Client: The target is ribosomal silencing factor RsfS from Actinomycetota.

Target sequence: MTNLDTTAMARAMAHSALEKLATNIRLVDLREVVSYTDYFVICTAANTRQTKAISDHIVEQMKDLGYHKPRRREQDIDGAWLLLDYVDVVLHVFTPEAREFYRLESLWGQVPQEKITDSGVAEPVAATAGETHVQQDADDTSEVSSPAH

Starting minibinder sequence: SLSEEELKKYRFDVTVEMFIEIHLKVIKQIEEKQKRDGKPVTEDELKKMMEKELKKALEKNKGVGLSPEDVKKFYDFHFKFLDLFAERLENQ

Consultant: All the structures and binding effects we discuss are computed predictions, not experimental measurements.

Client: I'd welcome your opinion on whether F77R pushes the binder's affinity up or down.

Consultant: Down, by prediction. Phe77, on the binder's third helix, nestles among the target's Trp81, Phe94, Tyr102 and Leu104. With arginine, the binder cannot be placed reliably, so the new contacts are unknown. A charge presumably suits this hydrophobic pocket poorly.

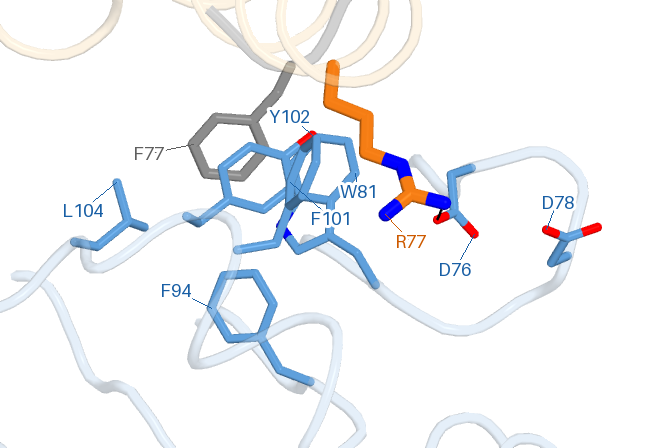
F77R near target Trp81, Phe94, Tyr102 and Leu104, with the old side chain gray, the new one orange and target residues blue. Here and below, any dashes link polar atoms that lie close in one sampled model; the discussion ignores those that don't recur across predictions.

Client: What happens to binding if we go with F77H?

Consultant: It is predicted to weaken. Again, no dependable bound arrangement emerges. Histidine keeps a ring, but a smaller, more polar one, probably a poor match for the target's aromatic side chains.

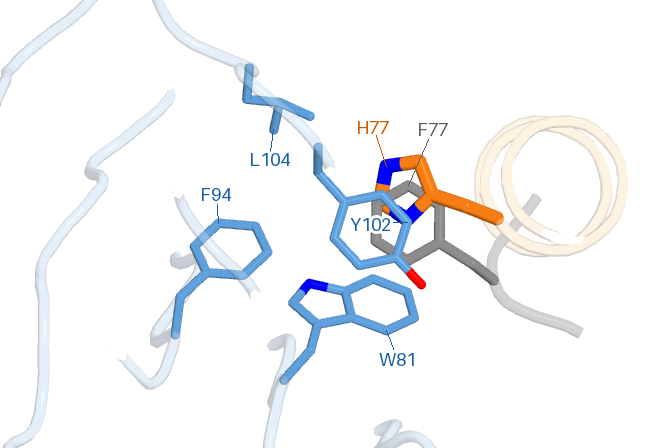
F77H beside target Trp81, Phe94, Tyr102 and Leu104.

Client: Say we engineer F74V into the binder. Gain, loss, or no real change?

Consultant: No real change in modelled binding. The binder's Phe74, also on helix 3, lies against target Phe101 and Tyr102, while valine reaches only Phe101. The binder shifts, bringing its Ile27 against target Tyr36 and its Lys9 near the similarly charged target Arg103. These changes may offset one another. Phe74 stays.

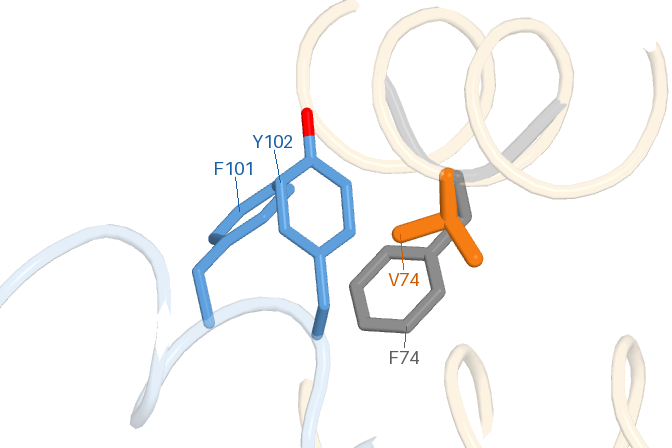
F74V with target Phe101 and Tyr102, the old binder overlaid on the new pose.

Client: Is F77D expected to enhance or reduce affinity?

Consultant: Expected to reduce it. This mutant has no trustworthy placement on the target. Aspartate removes the ring that fills the pocket, and burying its negative charge there would likely be costly.

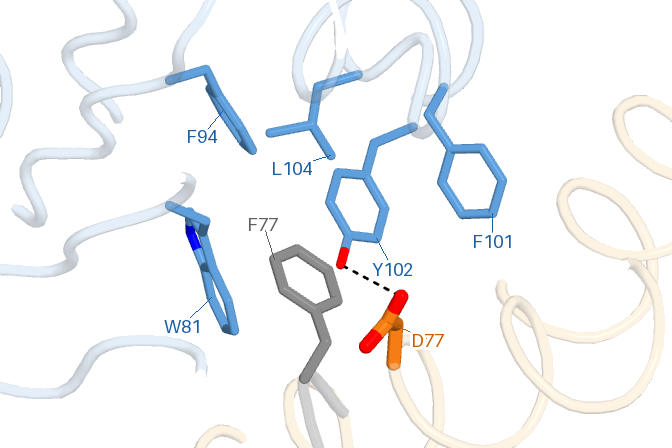
F77D amid target Trp81, Phe94, Phe101, Tyr102 and Leu104.

Client: Would I20N likely compromise the binder's hold on the target?

Consultant: Unlikely; the predicted hold tightens greatly. Ile20, on the binder's first helix, rests against target Leu107. Asparagine preserves that contact and adds a hydrogen bond to target Ser106. The gain plausibly comes from giving that serine a polar partner, which isoleucine cannot be. This mutant becomes the working design.

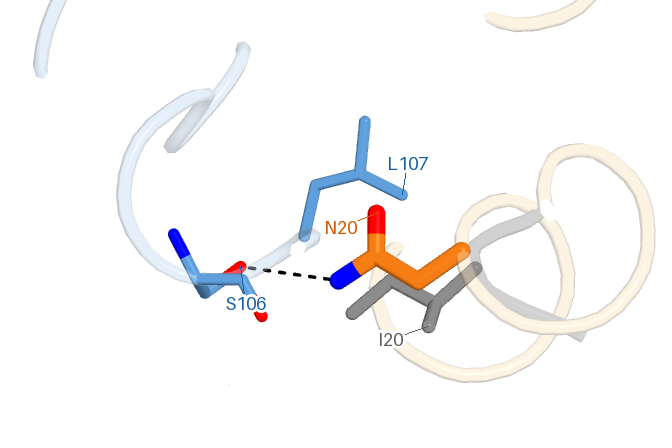
I20N next to target Ser106 and Leu107.

Client: Before I put D13H on the order sheet, tell me: does it hurt binding?

Consultant: Yes, computed binding suffers relative to the working design. Asp13 on binder helix 1 forms a salt bridge with target Arg103, which histidine only grazes. Elsewhere, binder Phe81 picks up target Leu83, and binder Leu84 loses target Asp85. Histidine is mostly neutral, so the missing charge pair is the likeliest cause.

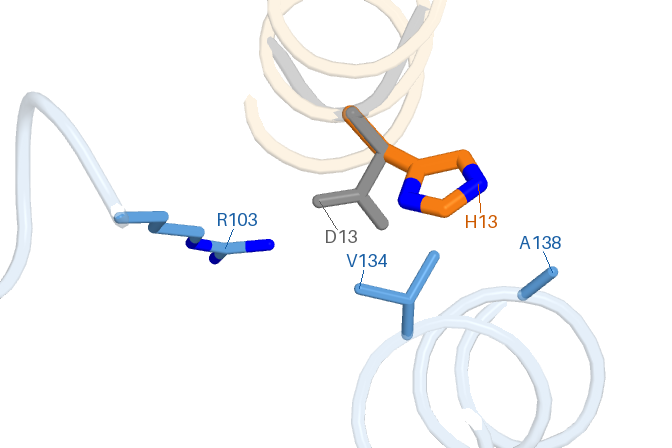
D13H near target Arg103, the old binder overlaid on the new pose.

Client: In your opinion, does L84N push affinity up or down?

Consultant: Sharply down, the predictions say. Leu84 on binder helix 3 fits against target Arg72, Leu83 and Asp85. Asparagine trades all that for a hydrogen bond to target Arg71, which may not repay the cost of stripping water from its amide.

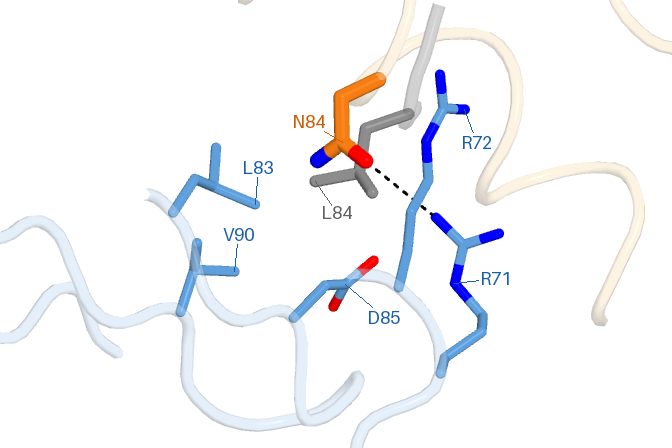
L84N among target Arg71, Arg72, Leu83 and Asp85.

Client: What happens to binding with D13W?

Consultant: Modelled binding gets weaker. The salt bridge to target Arg103 disappears, and tryptophan merely brushes that arginine and target Thr132. Together with the histidine mutant, this suggests that a ring of either size cannot replace the negative charge.

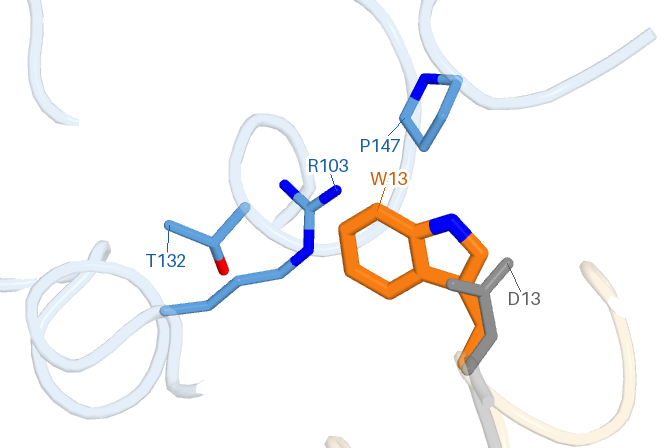
D13W with target Arg103 and Thr132.

Client: Say we build in F77V. Gain, loss, or no real change?

Consultant: A large predicted loss. Valine retains target Tyr102 but gives up Trp81, Phe94 and Leu104. Although hydrophobic, it seems too short to span the pocket.

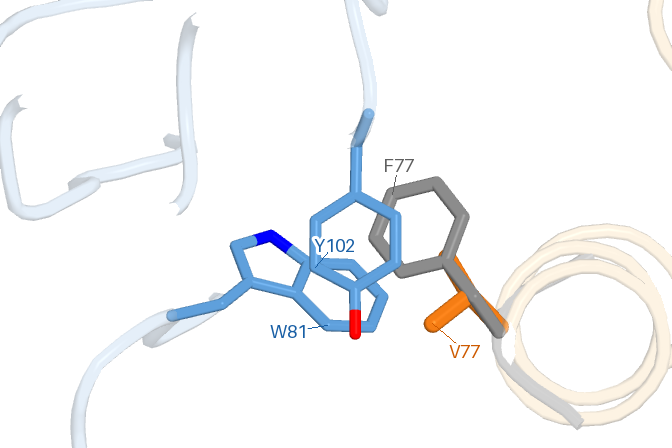
F77V with target Trp81 and Tyr102, the old binder overlaid on the new pose.

Client: Should we expect F77I to be affinity-enhancing or affinity-reducing?

Consultant: Expect it to be strongly reducing. Isoleucine reaches target Trp81 and Tyr102 but misses Phe94 and Leu104, and a new contact between binder Phe81 and target Leu83 does not rescue it. A branched chain apparently cannot stand in for a broad, flat ring.

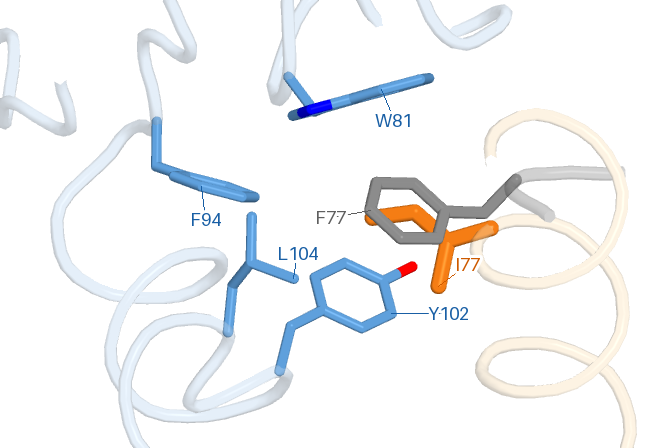
F77I facing target Trp81, Phe94, Tyr102 and Leu104.

Client: Is L84A likely to compromise the hold?

Consultant: Unlikely; the modelled hold stays about the same. Alanine still touches target Arg72 and loses Leu83 and Asp85, while a backbone hydrogen bond to target Arg71 appears. Leucine's bulk thus looks dispensable, so asparagine's trouble may be its polarity or its weaker taste for helices. The working design keeps Leu84.

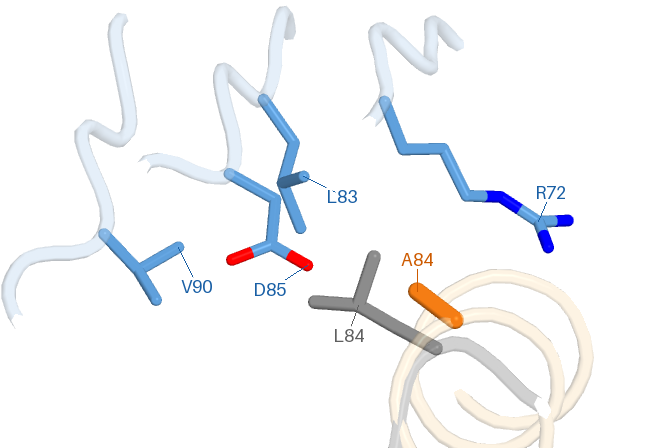
L84A beside target Arg72, Leu83, Asp85 and Val90.

Client: Before I order F77M, does it hurt binding?

Consultant: Yes, predicted binding suffers badly. Like isoleucine, methionine meets target Trp81 and Tyr102 without Phe94 or Leu104, and binder Phe81 gains target Leu83. A long, flexible chain seems no substitute for the ring either.

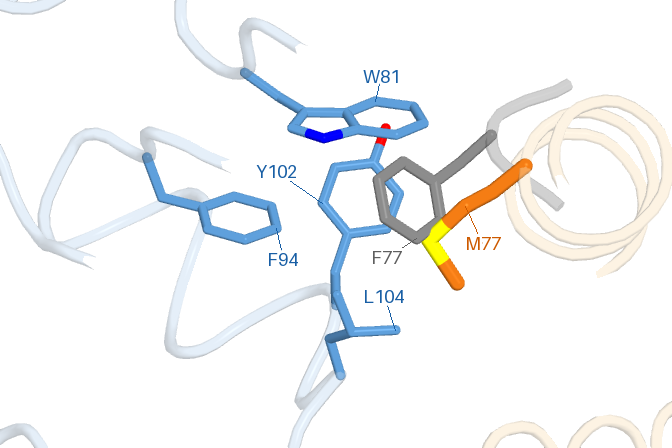
F77M among target Trp81, Phe94, Tyr102 and Leu104.

Client: I'd welcome your view on F77Y: affinity up or down?

Consultant: Down in the predictions, though less steeply than with valine, isoleucine or methionine. Tyrosine maintains the aromatic contacts with target Trp81, Phe94 and Tyr102 but loses Leu104. Its hydroxyl may prevent the ring from seating as phenylalanine does.

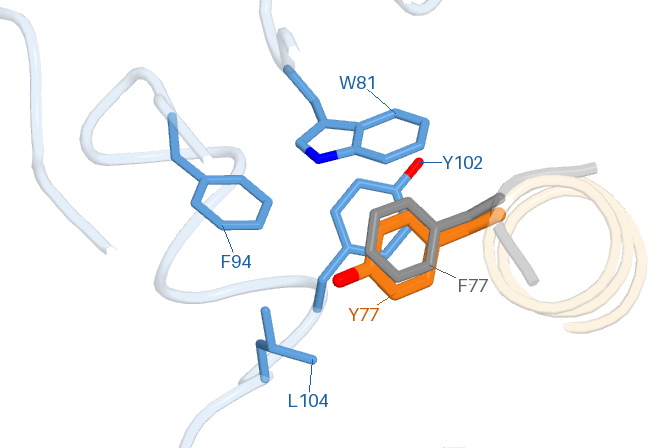
F77Y alongside target Trp81, Phe94, Tyr102 and Leu104.

Client: And if we go with F81I, what happens to binding?

Consultant: It is predicted to improve greatly. In the working design, Phe81 on helix 3 leans on target Phe40 and Leu104, whereas isoleucine engages target Trp81 and His92. Binder Glu31 also gains packing and a backbone hydrogen bond with target Tyr36, and binder Leu84 gains a backbone hydrogen bond with target Arg71. The smaller side chain may let both helices settle more snugly. F81I joins I20N in the working design.

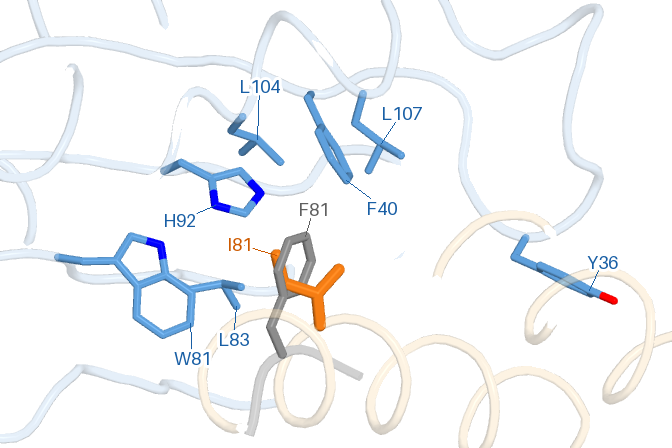
F81I surrounded by target Phe40, Trp81, His92 and Leu104.

Client: Suppose we introduce L89P. Gain, loss, or no real change?

Consultant: No real change in computed binding. Neither leucine nor proline makes lasting target contact here, although binder Glu31 loses its hydrogen bond to target Tyr36 and binder Phe85 leaves target Phe40. Proline disrupts helices, but is perhaps tolerated this near the end of helix 3. It is not carried forward.

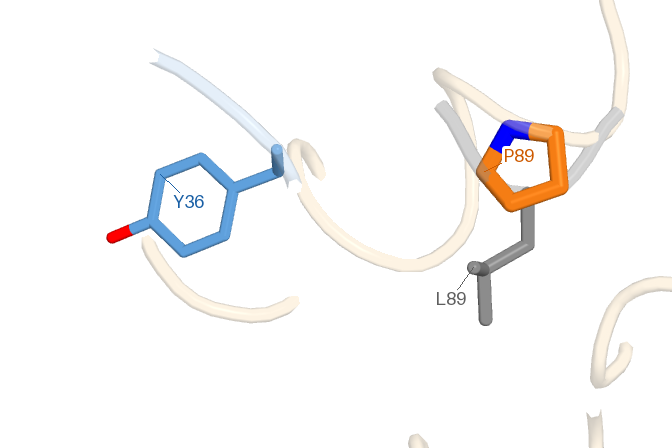
L89P shown with target Tyr36.

Client: Is F12L expected to raise affinity or lower it?

Consultant: Expected to raise it. Phe12 on binder helix 1 contacts target Phe101 and Arg103, and leucine keeps only Phe101. Farther away, binder Glu87 gains a salt bridge to target Arg71. That may contribute, but the local contacts don't explain the improvement. The working design now carries F12L/I20N/F81I.

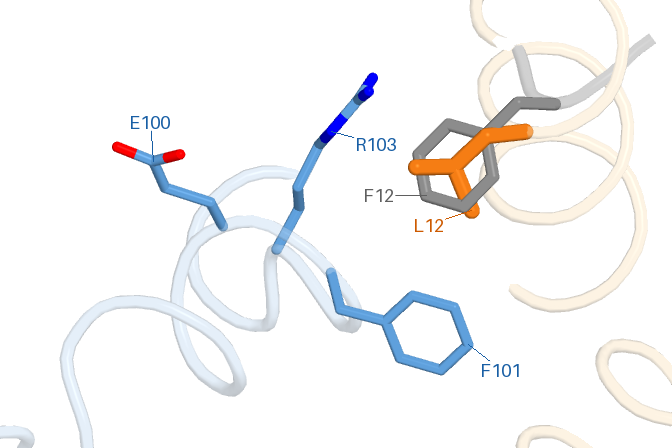
F12L near target Glu100, Phe101 and Arg103.

Client: Would L89F likely loosen the binder's hold?

Consultant: Unlikely; the predicted hold is much the same. In the current working design, Leu89 touches target Tyr36. Phenylalanine finds no consistent partner, while binder Gln34 gains a hydrogen bond to that tyrosine. As with proline, the position seems to matter little, and Leu89 stays.

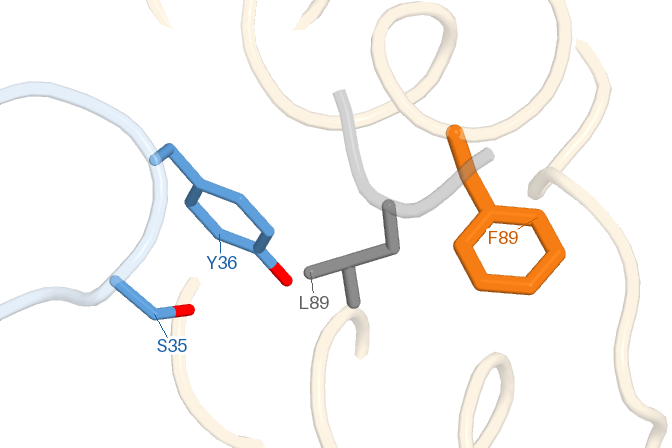
L89F with target Ser35 and Tyr36.

Client: Before E31W goes on the order sheet, does it hurt binding?

Consultant: No, it is predicted to be essentially neutral. Glu31 on binder helix 1 lies against target Tyr36, while tryptophan only skims Ser35 and Tyr36. Binder Gln34 gains packing and a hydrogen bond with that tyrosine, and binder Leu84 reaches target Val90. The large ring appears to find no pocket on this target loop, and the mutation is left out.

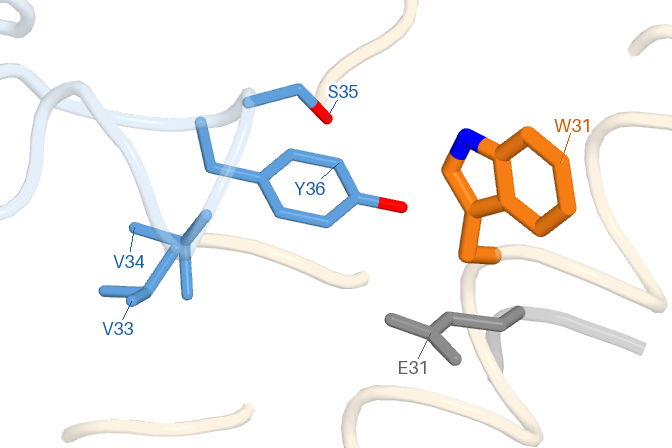
E31W beside target Val33, Val34, Ser35 and Tyr36.

Client: Which design comes out best overall?

Consultant: The F12L/I20N/F81I mutant, whose predicted binding is far better than the starting design's and whose interface is modelled with confidence.

Its sequence: SLSEEELKKYRLDVTVEMFNEIHLKVIKQIEEKQKRDGKPVTEDELKKMMEKELKKALEKNKGVGLSPEDVKKFYDFHFKILDLFAERLENQ

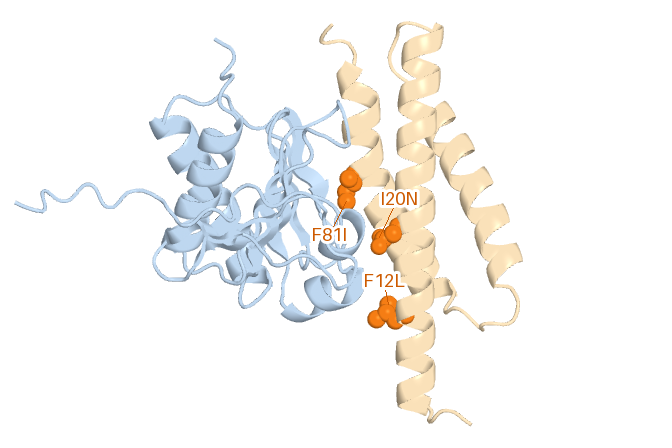
The whole final complex, target pale blue and binder pale orange, with the F12L/I20N/F81I side chains as orange spheres.

Client: So what does this target want from a binder?

Consultant: The predictions favor a hydrophobic center on binder helix 3, with phenylalanine at 77 against target Trp81, Phe94, Tyr102 and Leu104, and isoleucine at 81 against target Trp81 and His92. On helix 1, they favor asparagine at 20 to hydrogen-bond with target Ser106, aspartate at 13 to pair with target Arg103, and leucine at 12 beside target Phe101. Binder Asp83, Glu87 and Arg88 add salt bridges to the target's patch of Arg71, Arg72 and Asp85, though no mutant tests them.

For predicted binding, avoid charged, polar or aliphatic replacements for binder Phe77, where even tyrosine falls short. Avoid trading the charge at 13 for a ring, and avoid asparagine at 84, where leucine or alanine serves. Binder positions 31, 74 and 89 tolerate the mutations tried, without a clear gain.